Mutating a nanobody against an HTH LytTR-type domain

The target is an HTH LytTR-type domain-containing protein from Bacteroidota: MQKEKIYIQSQTGISFLDIKDILYCVAEGNYTKIMMTDNSSYIVSKHLKKIEEQLPAPIFFRCHRSWIINLNHVKEMCRNQKHTLIMNNHEAIKLSVRNIAKFRKTIDLCFNSFKN

The starting nanobody, numbered sequentially like the target: EVQLVESGGGLVQPGGSLRLSCAASGYIFYILVMGWYRQAPGKGREFVAAIAFTGFTYYADSVKGRFTISRDNSKNTVYLQMNSLRAEDTAVYYCAALTILGGVKRYWGQGTQVTVSS

A model of the two together, with the target as the first chain:
């Protein structure tokens, strides 16, 4: 069974975060900020890679060396602003050129699994 | 443990329009793709349209330009707008969802009838 929650140690203690409510994770210096859909956030003394290992792929996608986004909370991909994802909270996240191909390949594989 | 409920089927004249809805409930976080298949009497089930959780859409050649799939993430609902309907579009339309829950698994709705006749 896939995990429904992750636990983290923040400055206020241990928190259990519902994975579906995580909007994105971003590297900030030596720590990771986890942004929630209700606009709350948590600061964790762990590298982004360690947080990534706890999150289900392909739903959580490393779209940048400093960013992991929850693809279920992507509102749209802006074609006129090239390589920009708009999150449901209206934040814009720019994909690197290298990650655009990876992103599209991932989505196409999901579709191929659906069709077959 | 994903439940899919279709609605919106019915009888329509050739050239008319219908809009199908499919509401998903249960463990919906893990749904990667939702879409529609159809099955005409005496034929196999065929792919119609799909939308990935990112909004990317896919269509069978036979419906491209006439059908539009869309998604309302806040309601976990997928819609199929069917325009310029033809007699060959008559079928039971099934909603389907692909999840990653415990492996790759596909769920089906019970179907809704679309009949295009004069």
């Amino acid at each position: 069974m896939q995990k429904e929650k992750i636990y983290i140690q923040s400055q206020t203690g241990i928190s259990f975060l519902d994975i579906k409510d995580i909007l994105y994770c971003v590297a900030e210096g030596n720590y990771t900020k986890i942004m929630m859909t209700d606009n709350s956030s948590y600061i964790v003394s762990k590298h982004l890679k360690k947080i990534e290992e706890q999150l289900p792929a392909p739903i959580f996608f490393r779209c940048h060396r400093s960013w992991i986004i929850n693809l279920n909370h992507v509102k749209e991909m802006c074609r006129n602003q090239k390589h920009t994802l708009i999150m449901n909270n209206h934040e814009a996240i720019k994909l690197s050129v290298r990650n655009i191909a990876k992103f599209r390949k991932t989505i196409d594989l999901c579709f191929n699994s659906f069709k077959n | 443990e994903v439940q899919l409920v279709e609605s919106g089927g019915g009888l329509v004249q050739p050239g008319g329009s219908l809009r199908l809805s499919c509401a998903a409930s249960g463990y919906i976080f893990y749904i990667l793709v939702m879409g529609w298949y159809r099955q005409a009497p005496g034929k196999g089930r065929e792919f119609v349209a799909a939308i990935a959780f990112t909004g990317f859409t896919y269509y069978a050649d036979s419906v491209k330009g006439r059908f539009t799939i869309s998604r309302d993430n806040s309601k976990n609902t997928v819609y199929l707008q069917m325009n310029s309907l033809r007699a060959e579009d008559t079928a039971v339309y099934y909603c389907a969802a692909l999840t990653i829950l415990g492996g790759v698994k596909r769920y089906w709705g019970q179907g809704t009838q679309v009949t295009v006749s004069s």

Every structure and binding effect here comes from computation, not measurement.

What happens with leucine in place of the nanobody's Ile100, a CDR3 residue resting on target Ile59? The calculation is indifferent, so the starting design remains the baseline. Leucine only grazes target Gln2, Ala57 and Pro58, suggesting that the Ile59 contact contributes little here.

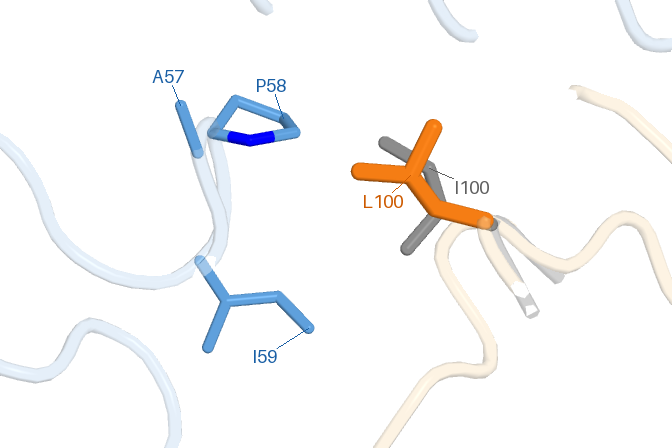
Leucine in place of Ile100 near target Ala57, Pro58 and Ile59, with the old side chain gray, the new one orange and the target blue. Only one of the repeated predictions is pictured each time, with dashes for its possible hydrogen bonds; the text follows the consensus of the predictions, so the two can differ.

What about tyrosine in place of Leu101, a CDR3 residue with no lasting target contact? This step is favored and becomes the baseline. The larger ring reaches target Gln2, and the binder's Phe53 gains contact with target Pro58 and Ile59. Either addition could help.

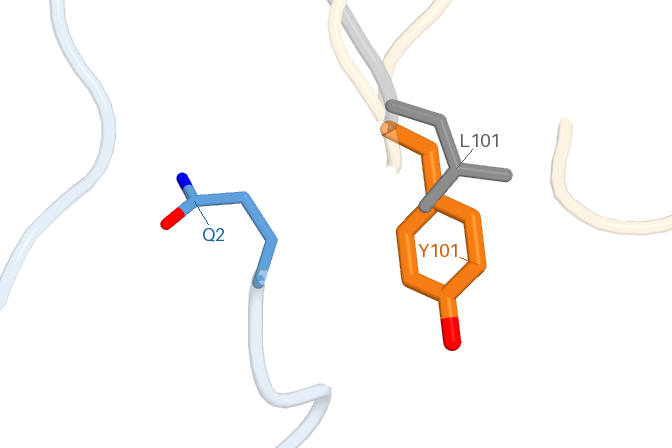
Tyrosine in place of Leu101, with target Gln2.

Can the binder take tryptophan in place of Gly35 (CDR1), which brushes target Phe114, and lysine in place of Thr54 (CDR2), which lies against target Leu71, Phe103 and Ile107? The calculation strongly disfavors the pair and finds no reliable binding arrangement. Crowding at 35 or a charge among hydrophobic neighbors at 54 could be responsible.

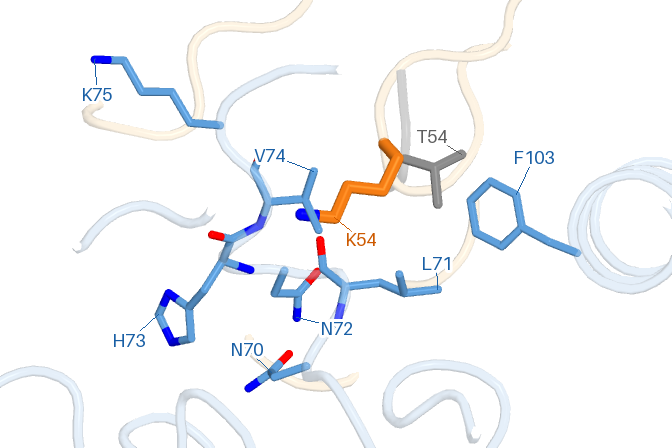
Lysine in place of Thr54, laid onto the baseline's pose near target Leu71, Val74 and Phe103.

In CDR2, Phe56 touches target Phe103 and Ile107, while Tyr58 touches target Phe111 and hydrogen-bonds to Asp108. What follows from glycine in place of Phe56 and tryptophan in place of Tyr58? Neither version is preferred, and the baseline stays. Glycine loses contact, but tryptophan covers Ile107 and Phe111, perhaps compensating.

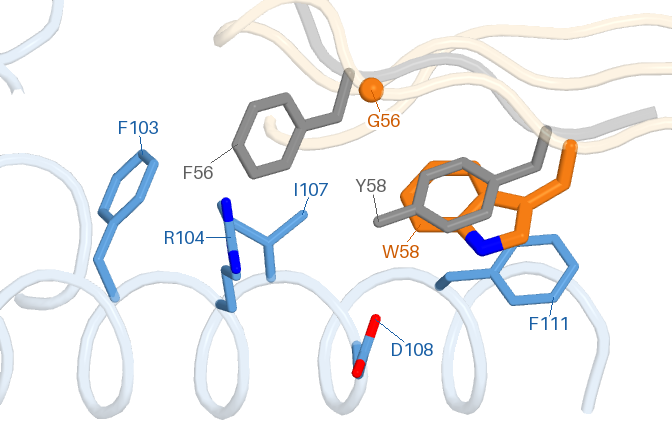
Glycine in place of Phe56 and tryptophan in place of Tyr58, with target Phe103, Ile107 and Phe111.

In CDR1, Phe29 sits among target Ile19, Lys20, Ile59 and Phe60, its backbone bonded to Asn72. Tyr30 meets target Gln2 and Pro56 and bonds to Lys3's backbone, and Leu32 touches target Pro58, Ile59 and Cys110. How do methionine in place of Phe29, histidine in place of Tyr30, serine in place of Leu32 and lysine in place of Tyr58, beside target Phe111, fare? They are strongly disfavored, leaving the docking uncertain. Too much hydrophobic packing may have been removed at once.

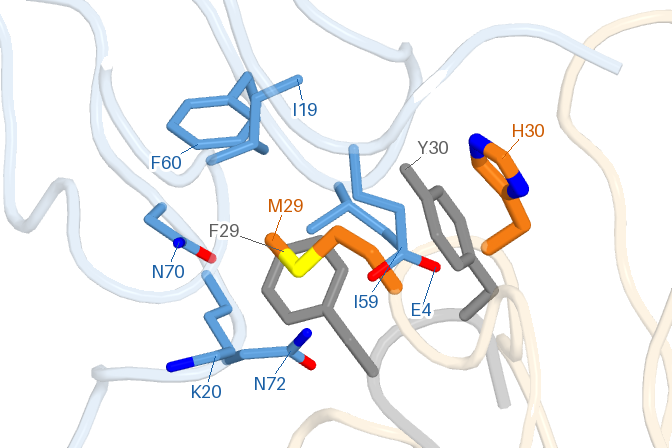
Methionine in place of Phe29 and histidine in place of Tyr30, with target Ile19, Ile59 and Asn72.

And isoleucine in place of Tyr30 alone, the residue bonded to target Lys3's backbone? This too is strongly disfavored, with no dependable model of the complex. Isoleucine's side chain cannot hydrogen-bond, and its branching near the backbone may suit the loop poorly.

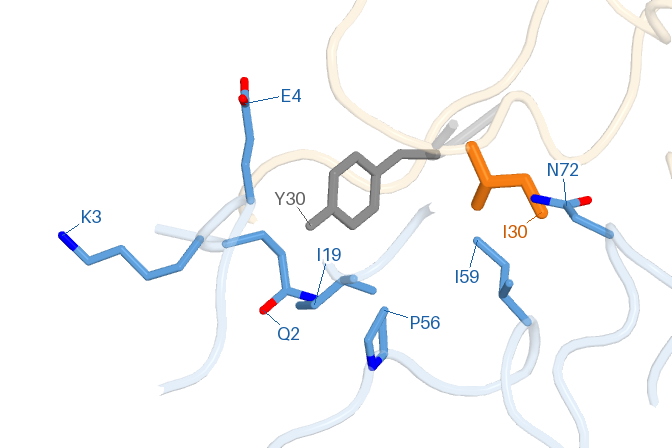
Isoleucine in place of Tyr30, laid onto the baseline's pose near target Gln2, Lys3 and Pro56.

What comes of isoleucine in place of Thr54, by target Leu71, Phe103 and Ile107, with glutamate in place of Tyr58, by target Asp108 and Phe111? The calculation favors both together, and they enter the baseline. Ile54 meets target Val74 and Phe103. Glu58 still touches Phe111 and forms a salt bridge with target Lys115. Hydrophobic packing and charge pairing plausibly outweigh its closeness to the negative Asp108.

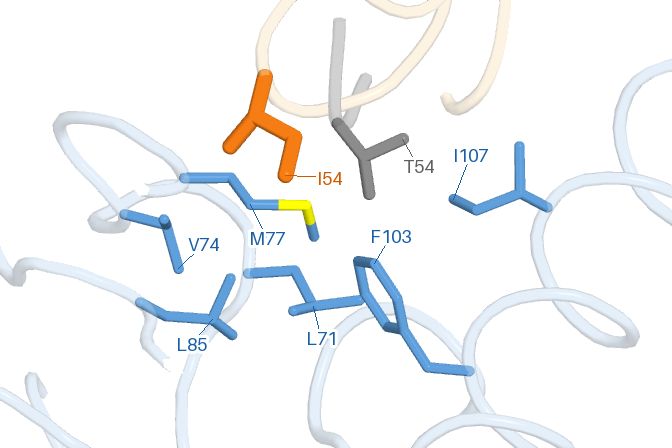
Isoleucine in place of Thr54, with target Leu71, Val74 and Phe103.

The binder's Tyr27 and Ile51 only skim target Glu4 and Phe111, respectively. Phe29 occupies the patch around target Ile19, and Leu98 in CDR3 touches target Cys110, Ser113 and Phe114. What of glutamate in place of Tyr27, leucine in place of Phe29, threonine in place of Ile51 and isoleucine in place of Leu98? The set is disfavored and dropped. Glu27 puts a like charge near Glu4, Leu29 loses target Ile59 and Phe60, and Ile98 loses Cys110. Repulsion and thinner packing may both count.

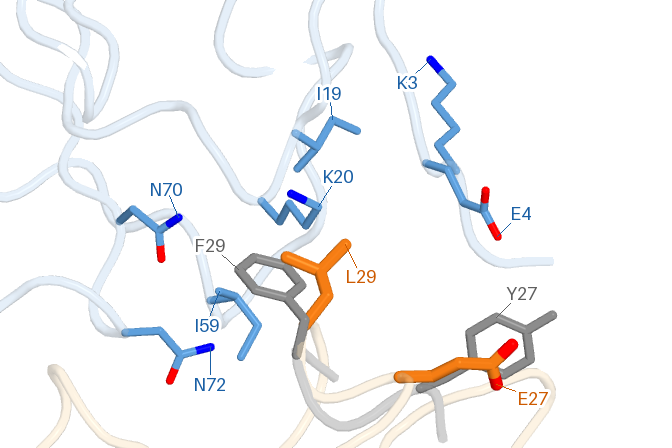
Glutamate in place of Tyr27 and leucine in place of Phe29, with target Glu4, Ile19 and Ile59.

How does the design respond to lysine in place of Leu32, against target Pro58, Ile59 and Cys110, and histidine in place of Tyr101, against target Gln2? The step is disfavored. Lys32 hydrogen-bonds to target Asn72 but leaves Pro58 and Ile59, His101 just reaches target Glu4, and Tyr30 loses its bond. The new polar contact probably cannot repay these losses.

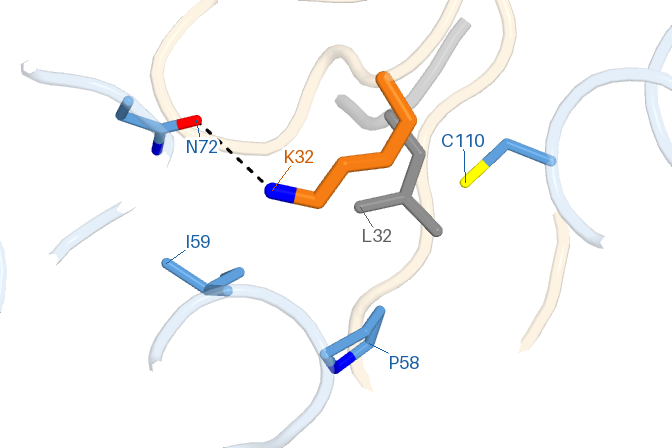
Lysine in place of Leu32, with target Pro58, Ile59, Asn72 and Cys110.

In CDR2, Phe53 touches target Leu71 and Ile107, and Phe56 spans target Met77, Phe103, Ile107 and Phe111. What if tyrosine in place of Phe53 and aspartate in place of Phe56 join leucine in place of Gly35, near target Phe114, and proline in place of Gly102, which has no stable contact? The calculation strongly disfavors this and cannot place the binder with confidence. Polar groups on a hydrophobic surface are suspects, as is replacing the small, flexible glycines.

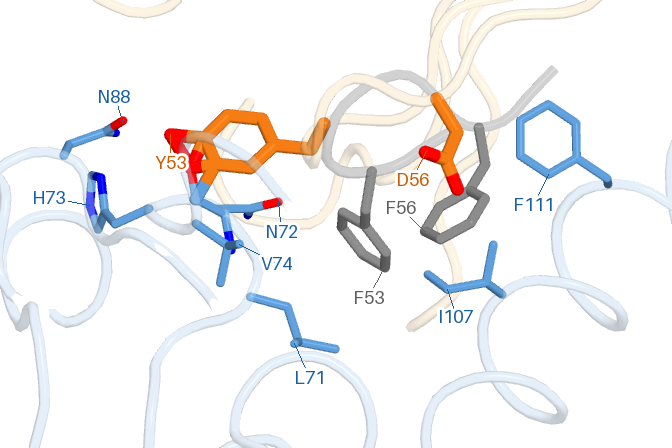
Tyrosine in place of Phe53 and aspartate in place of Phe56, with target Leu71, Ile107 and Phe111.

What is the effect of tyrosine in place of Ala50 (CDR2), against target Phe111 and Phe114, with valine in place of Phe53, against target Leu71 and Ile107? The pair is strongly disfavored. Tyr50 keeps only Phe111, Val53 keeps only Leu71, and the binder's Val33 loses target Cys110 and Phe111. Added bulk may pry the surfaces apart while valine leaves a gap.

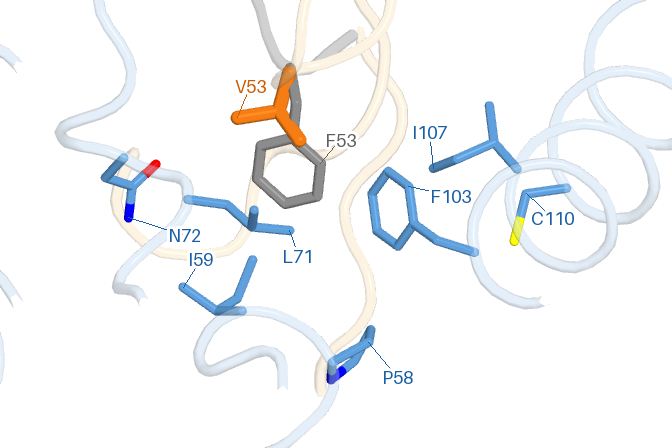
Valine in place of Phe53, with target Leu71 and Ile107.

What about isoleucine in place of Leu32, on target Pro58, Ile59 and Cys110, and leucine in place of Val104, a CDR3 residue without a consistent partner? This step is favored and carried forward. Ile32 keeps the same partners, and Leu104 grazes target Ser113. Small gains and losses elsewhere leave the improvement without a clear explanation.

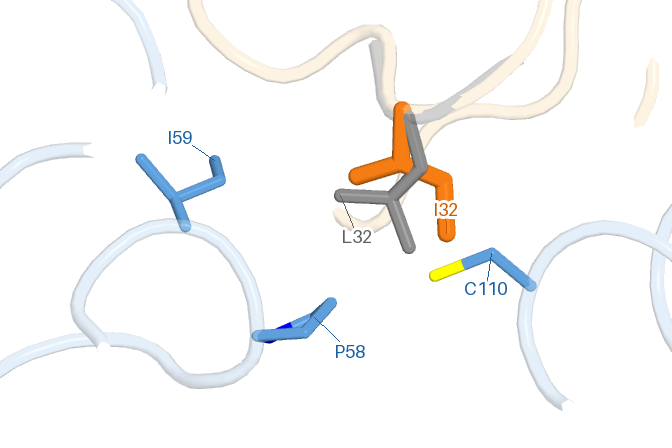
Isoleucine in place of Leu32, with target Pro58, Ile59 and Cys110.

The binder's Phe56 spans target Met77, Phe103, Ile107 and Phe111, Leu98 touches target Ser113 and Phe114, Ile100 lies on target Pro58 and Ile59, and Leu104 skims Ser113. How do histidine in place of Phe56, phenylalanine in place of both Leu98 and Leu104, and leucine in place of Ile100 perform? They are strongly disfavored. Positions 98 and 100 keep their partners, but Phe104 drifts away, His56 loses Met77 and Phe103, and Phe53 loses Ile107. Looser CDR2 packing may contribute.

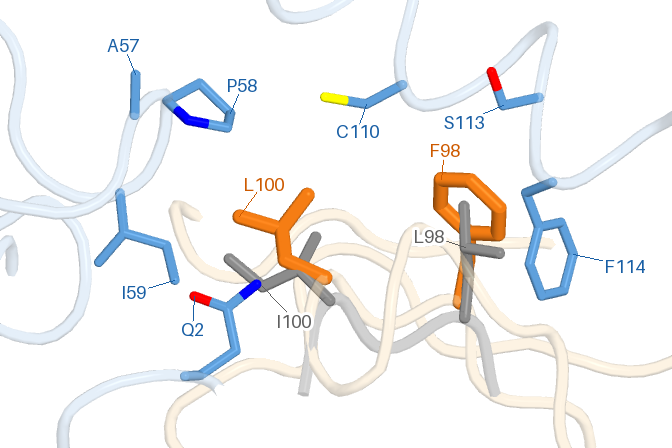
Phenylalanine in place of Leu98 and leucine in place of Ile100, with target Pro58, Ile59 and Phe114.

The binder's Phe53 now reaches target Pro58, Ile59, Leu71 and Ile107. What happens with leucine in place of Phe53, serine in place of Phe56 on the target's Phe103 patch, leucine in place of Tyr27 near target Glu4, and valine in place of Leu98 on target Phe114? The calculation strongly disfavors them. Leu27 gains target Gln2 and Val98 gains Cys110, but Leu53 touches only Leu71 and Asn72, and Ser56 merely brushes target Phe111. Losing both rings probably uncovers too much hydrophobic surface.

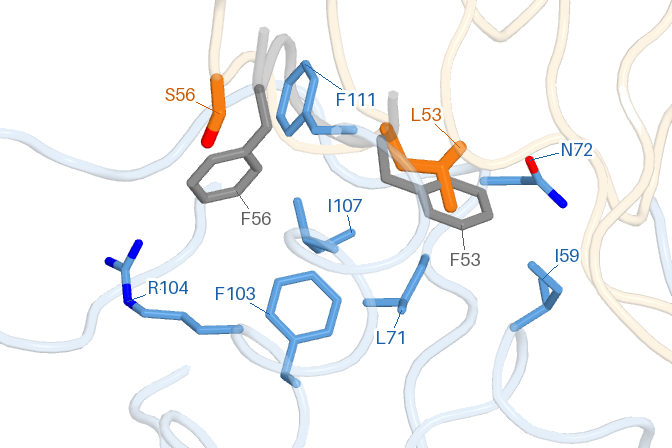
Leucine in place of Phe53 and serine in place of Phe56, with target Leu71, Phe103 and Ile107.

The binder's Tyr30 bonds to target Lys3's backbone and Tyr101 to target Glu4, while Ile51 and Gly102 skim target Phe111 and Gln2, respectively. What of glutamine in place of Tyr30, methionine in place of Ile51, asparagine in place of Tyr101 and leucine in place of Gly102? The calculation is neutral, and the baseline stands. Gln30, Met51 and Leu102 make only glancing contacts, while Asn101 bonds to Gln2's backbone. Tyr30's bond is therefore dispensable in this company, so its loss may not explain the isoleucine result.

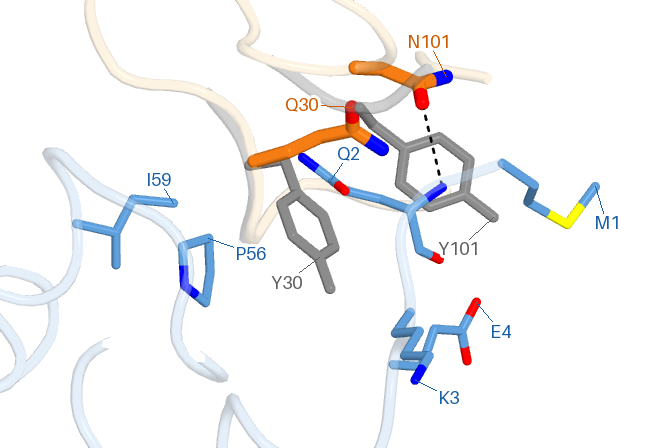
Glutamine in place of Tyr30 and asparagine in place of Tyr101, with target Gln2, Lys3 and Glu4.

How about valine in place of Glu58, the partner of target Lys115, and tyrosine in place of Leu98, on target Ser113 and Phe114? The step is disfavored. Tyr98 keeps its neighbors and Val58 still touches target Phe111, but the salt bridge is gone, as is the binder's Arg106 bond to target Asn116's backbone. These polar losses are a plausible cause.

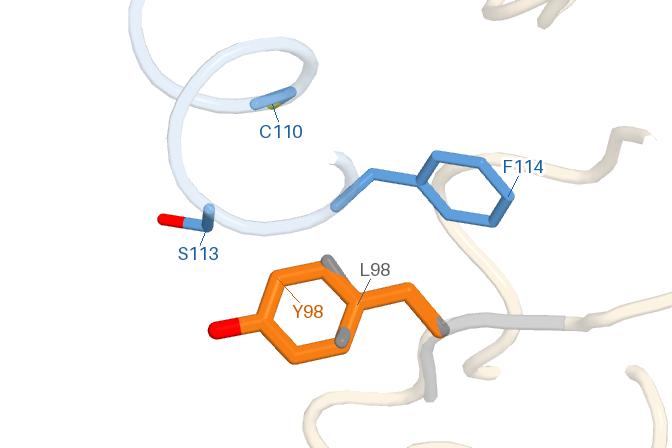
Tyrosine in place of Leu98, with target Cys110, Ser113 and Phe114.

Val33 in CDR1 nestles against target Cys110, Phe111 and Phe114. What follows from glutamine in place of Val33, with isoleucine in place of Phe53, on target Pro58, Ile59, Leu71 and Ile107? Both together are strongly disfavored. Gln33 keeps its partners and bonds to Ile107's backbone, while Ile53 loses Pro58 and Ile107. Burying an amide and shrinking position 53 could each be costly.

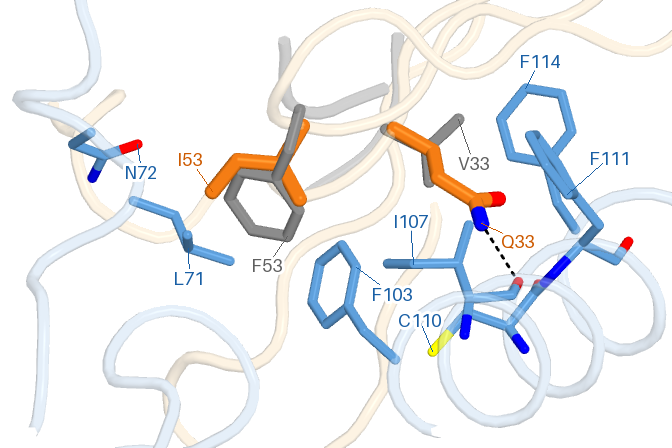
Glutamine in place of Val33 and isoleucine in place of Phe53, with target Leu71, Ile107 and Phe111.

The binder's Met34 brushes target Phe114, Glu58 pairs with target Lys115, Ile100 touches target Gln2, Pro58 and Ile59, and Lys105 has no regular partner. What comes of leucine in place of Met34, aspartate in place of Glu58, valine in place of Ile100 and arginine in place of Lys105? The calculation favors the set, which becomes the baseline. Leu34 and Arg105 add no contacts, and Val100 keeps only Ile59. The shorter Asp58 holds the salt bridge without lying close to target Asp108, possibly easing repulsion, though no mutation is isolated.

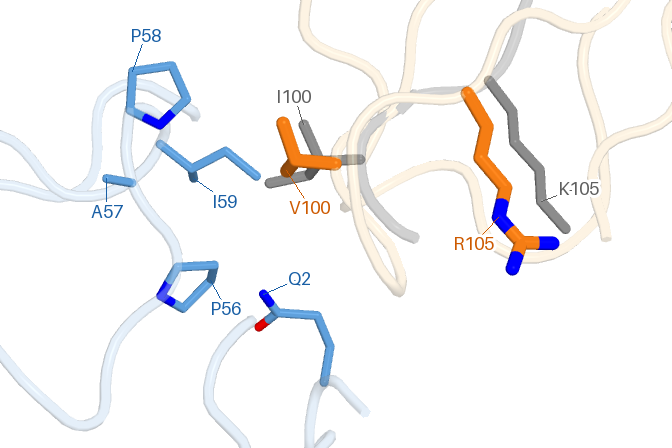
Valine in place of Ile100 and arginine in place of Lys105, with target Gln2, Pro58 and Ile59.

Does phenylalanine in place of Tyr27, which skims target Glu4, matter? It is neither favored nor disfavored, and tyrosine stays. The contact remains faint, so the hydroxyl apparently adds little.

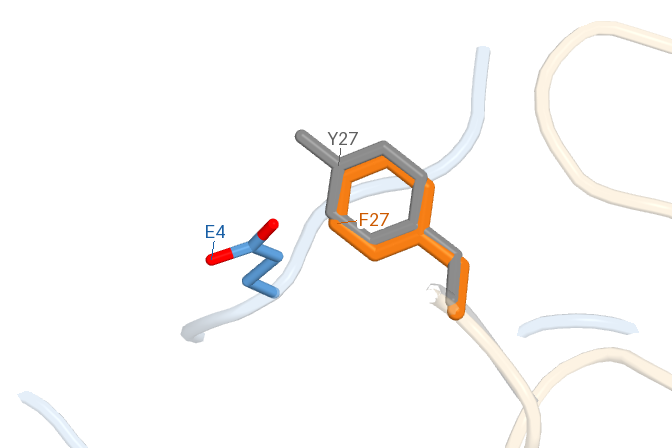
Phenylalanine in place of Tyr27, with target Glu4.

The best design carries the mutations Ile32, Leu34, Ile54, Asp58, Val100, Tyr101, Leu104 and Arg105. It is strongly favored over the start, and its interface is predicted with confidence: EVQLVESGGGLVQPGGSLRLSCAASGYIFYIIVLGWYRQAPGKGREFVAAIAFIGFTDYADSVKGRFTISRDNSKNTVYLQMNSLRAEDTAVYYCAALTVYGGLRRYWGQGTQVTVSS

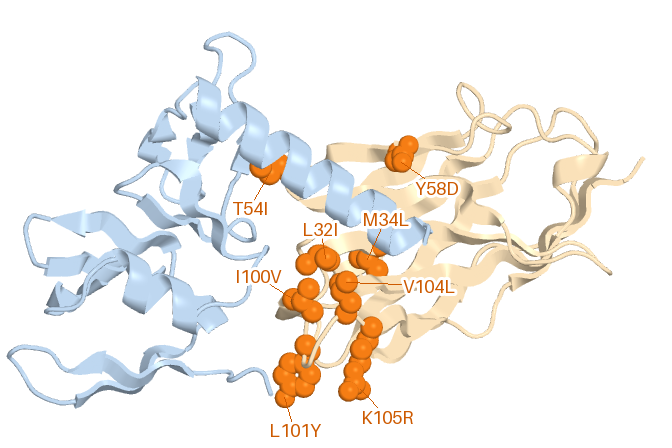
The final complex, with the target pale blue, the binder pale orange and side chains that differ from the start as orange spheres.

The predictions favor a largely hydrophobic binding face. The binder's Phe29 covers the patch around target Ile19 and Phe60, Ile32 meets target Pro58 and Ile59, and Phe53, Ile54 and Phe56 spread over target Leu71, Val74, Phe103 and Ile107. Compact Val33 and Ala50 fit against target Phe111 and Phe114, and Leu98 and framework Tyr37 and Phe47 also surround Phe114. Polar contacts complete the fit: a short acid at 58 for target Lys115, a tyrosine at 101 reaching target Gln2, and bonds from Tyr30, Tyr37 and Arg106 to the target's backbone.

The predictions argue against isoleucine at 30, bulk at 35 or 50, polar or charged side chains at 32, 33 or 54, and replacing Phe29, Phe53 or Leu98. Phe56 was given up without cost only alongside tryptophan at 58. Of these warnings, only the first rests on a mutation tried alone.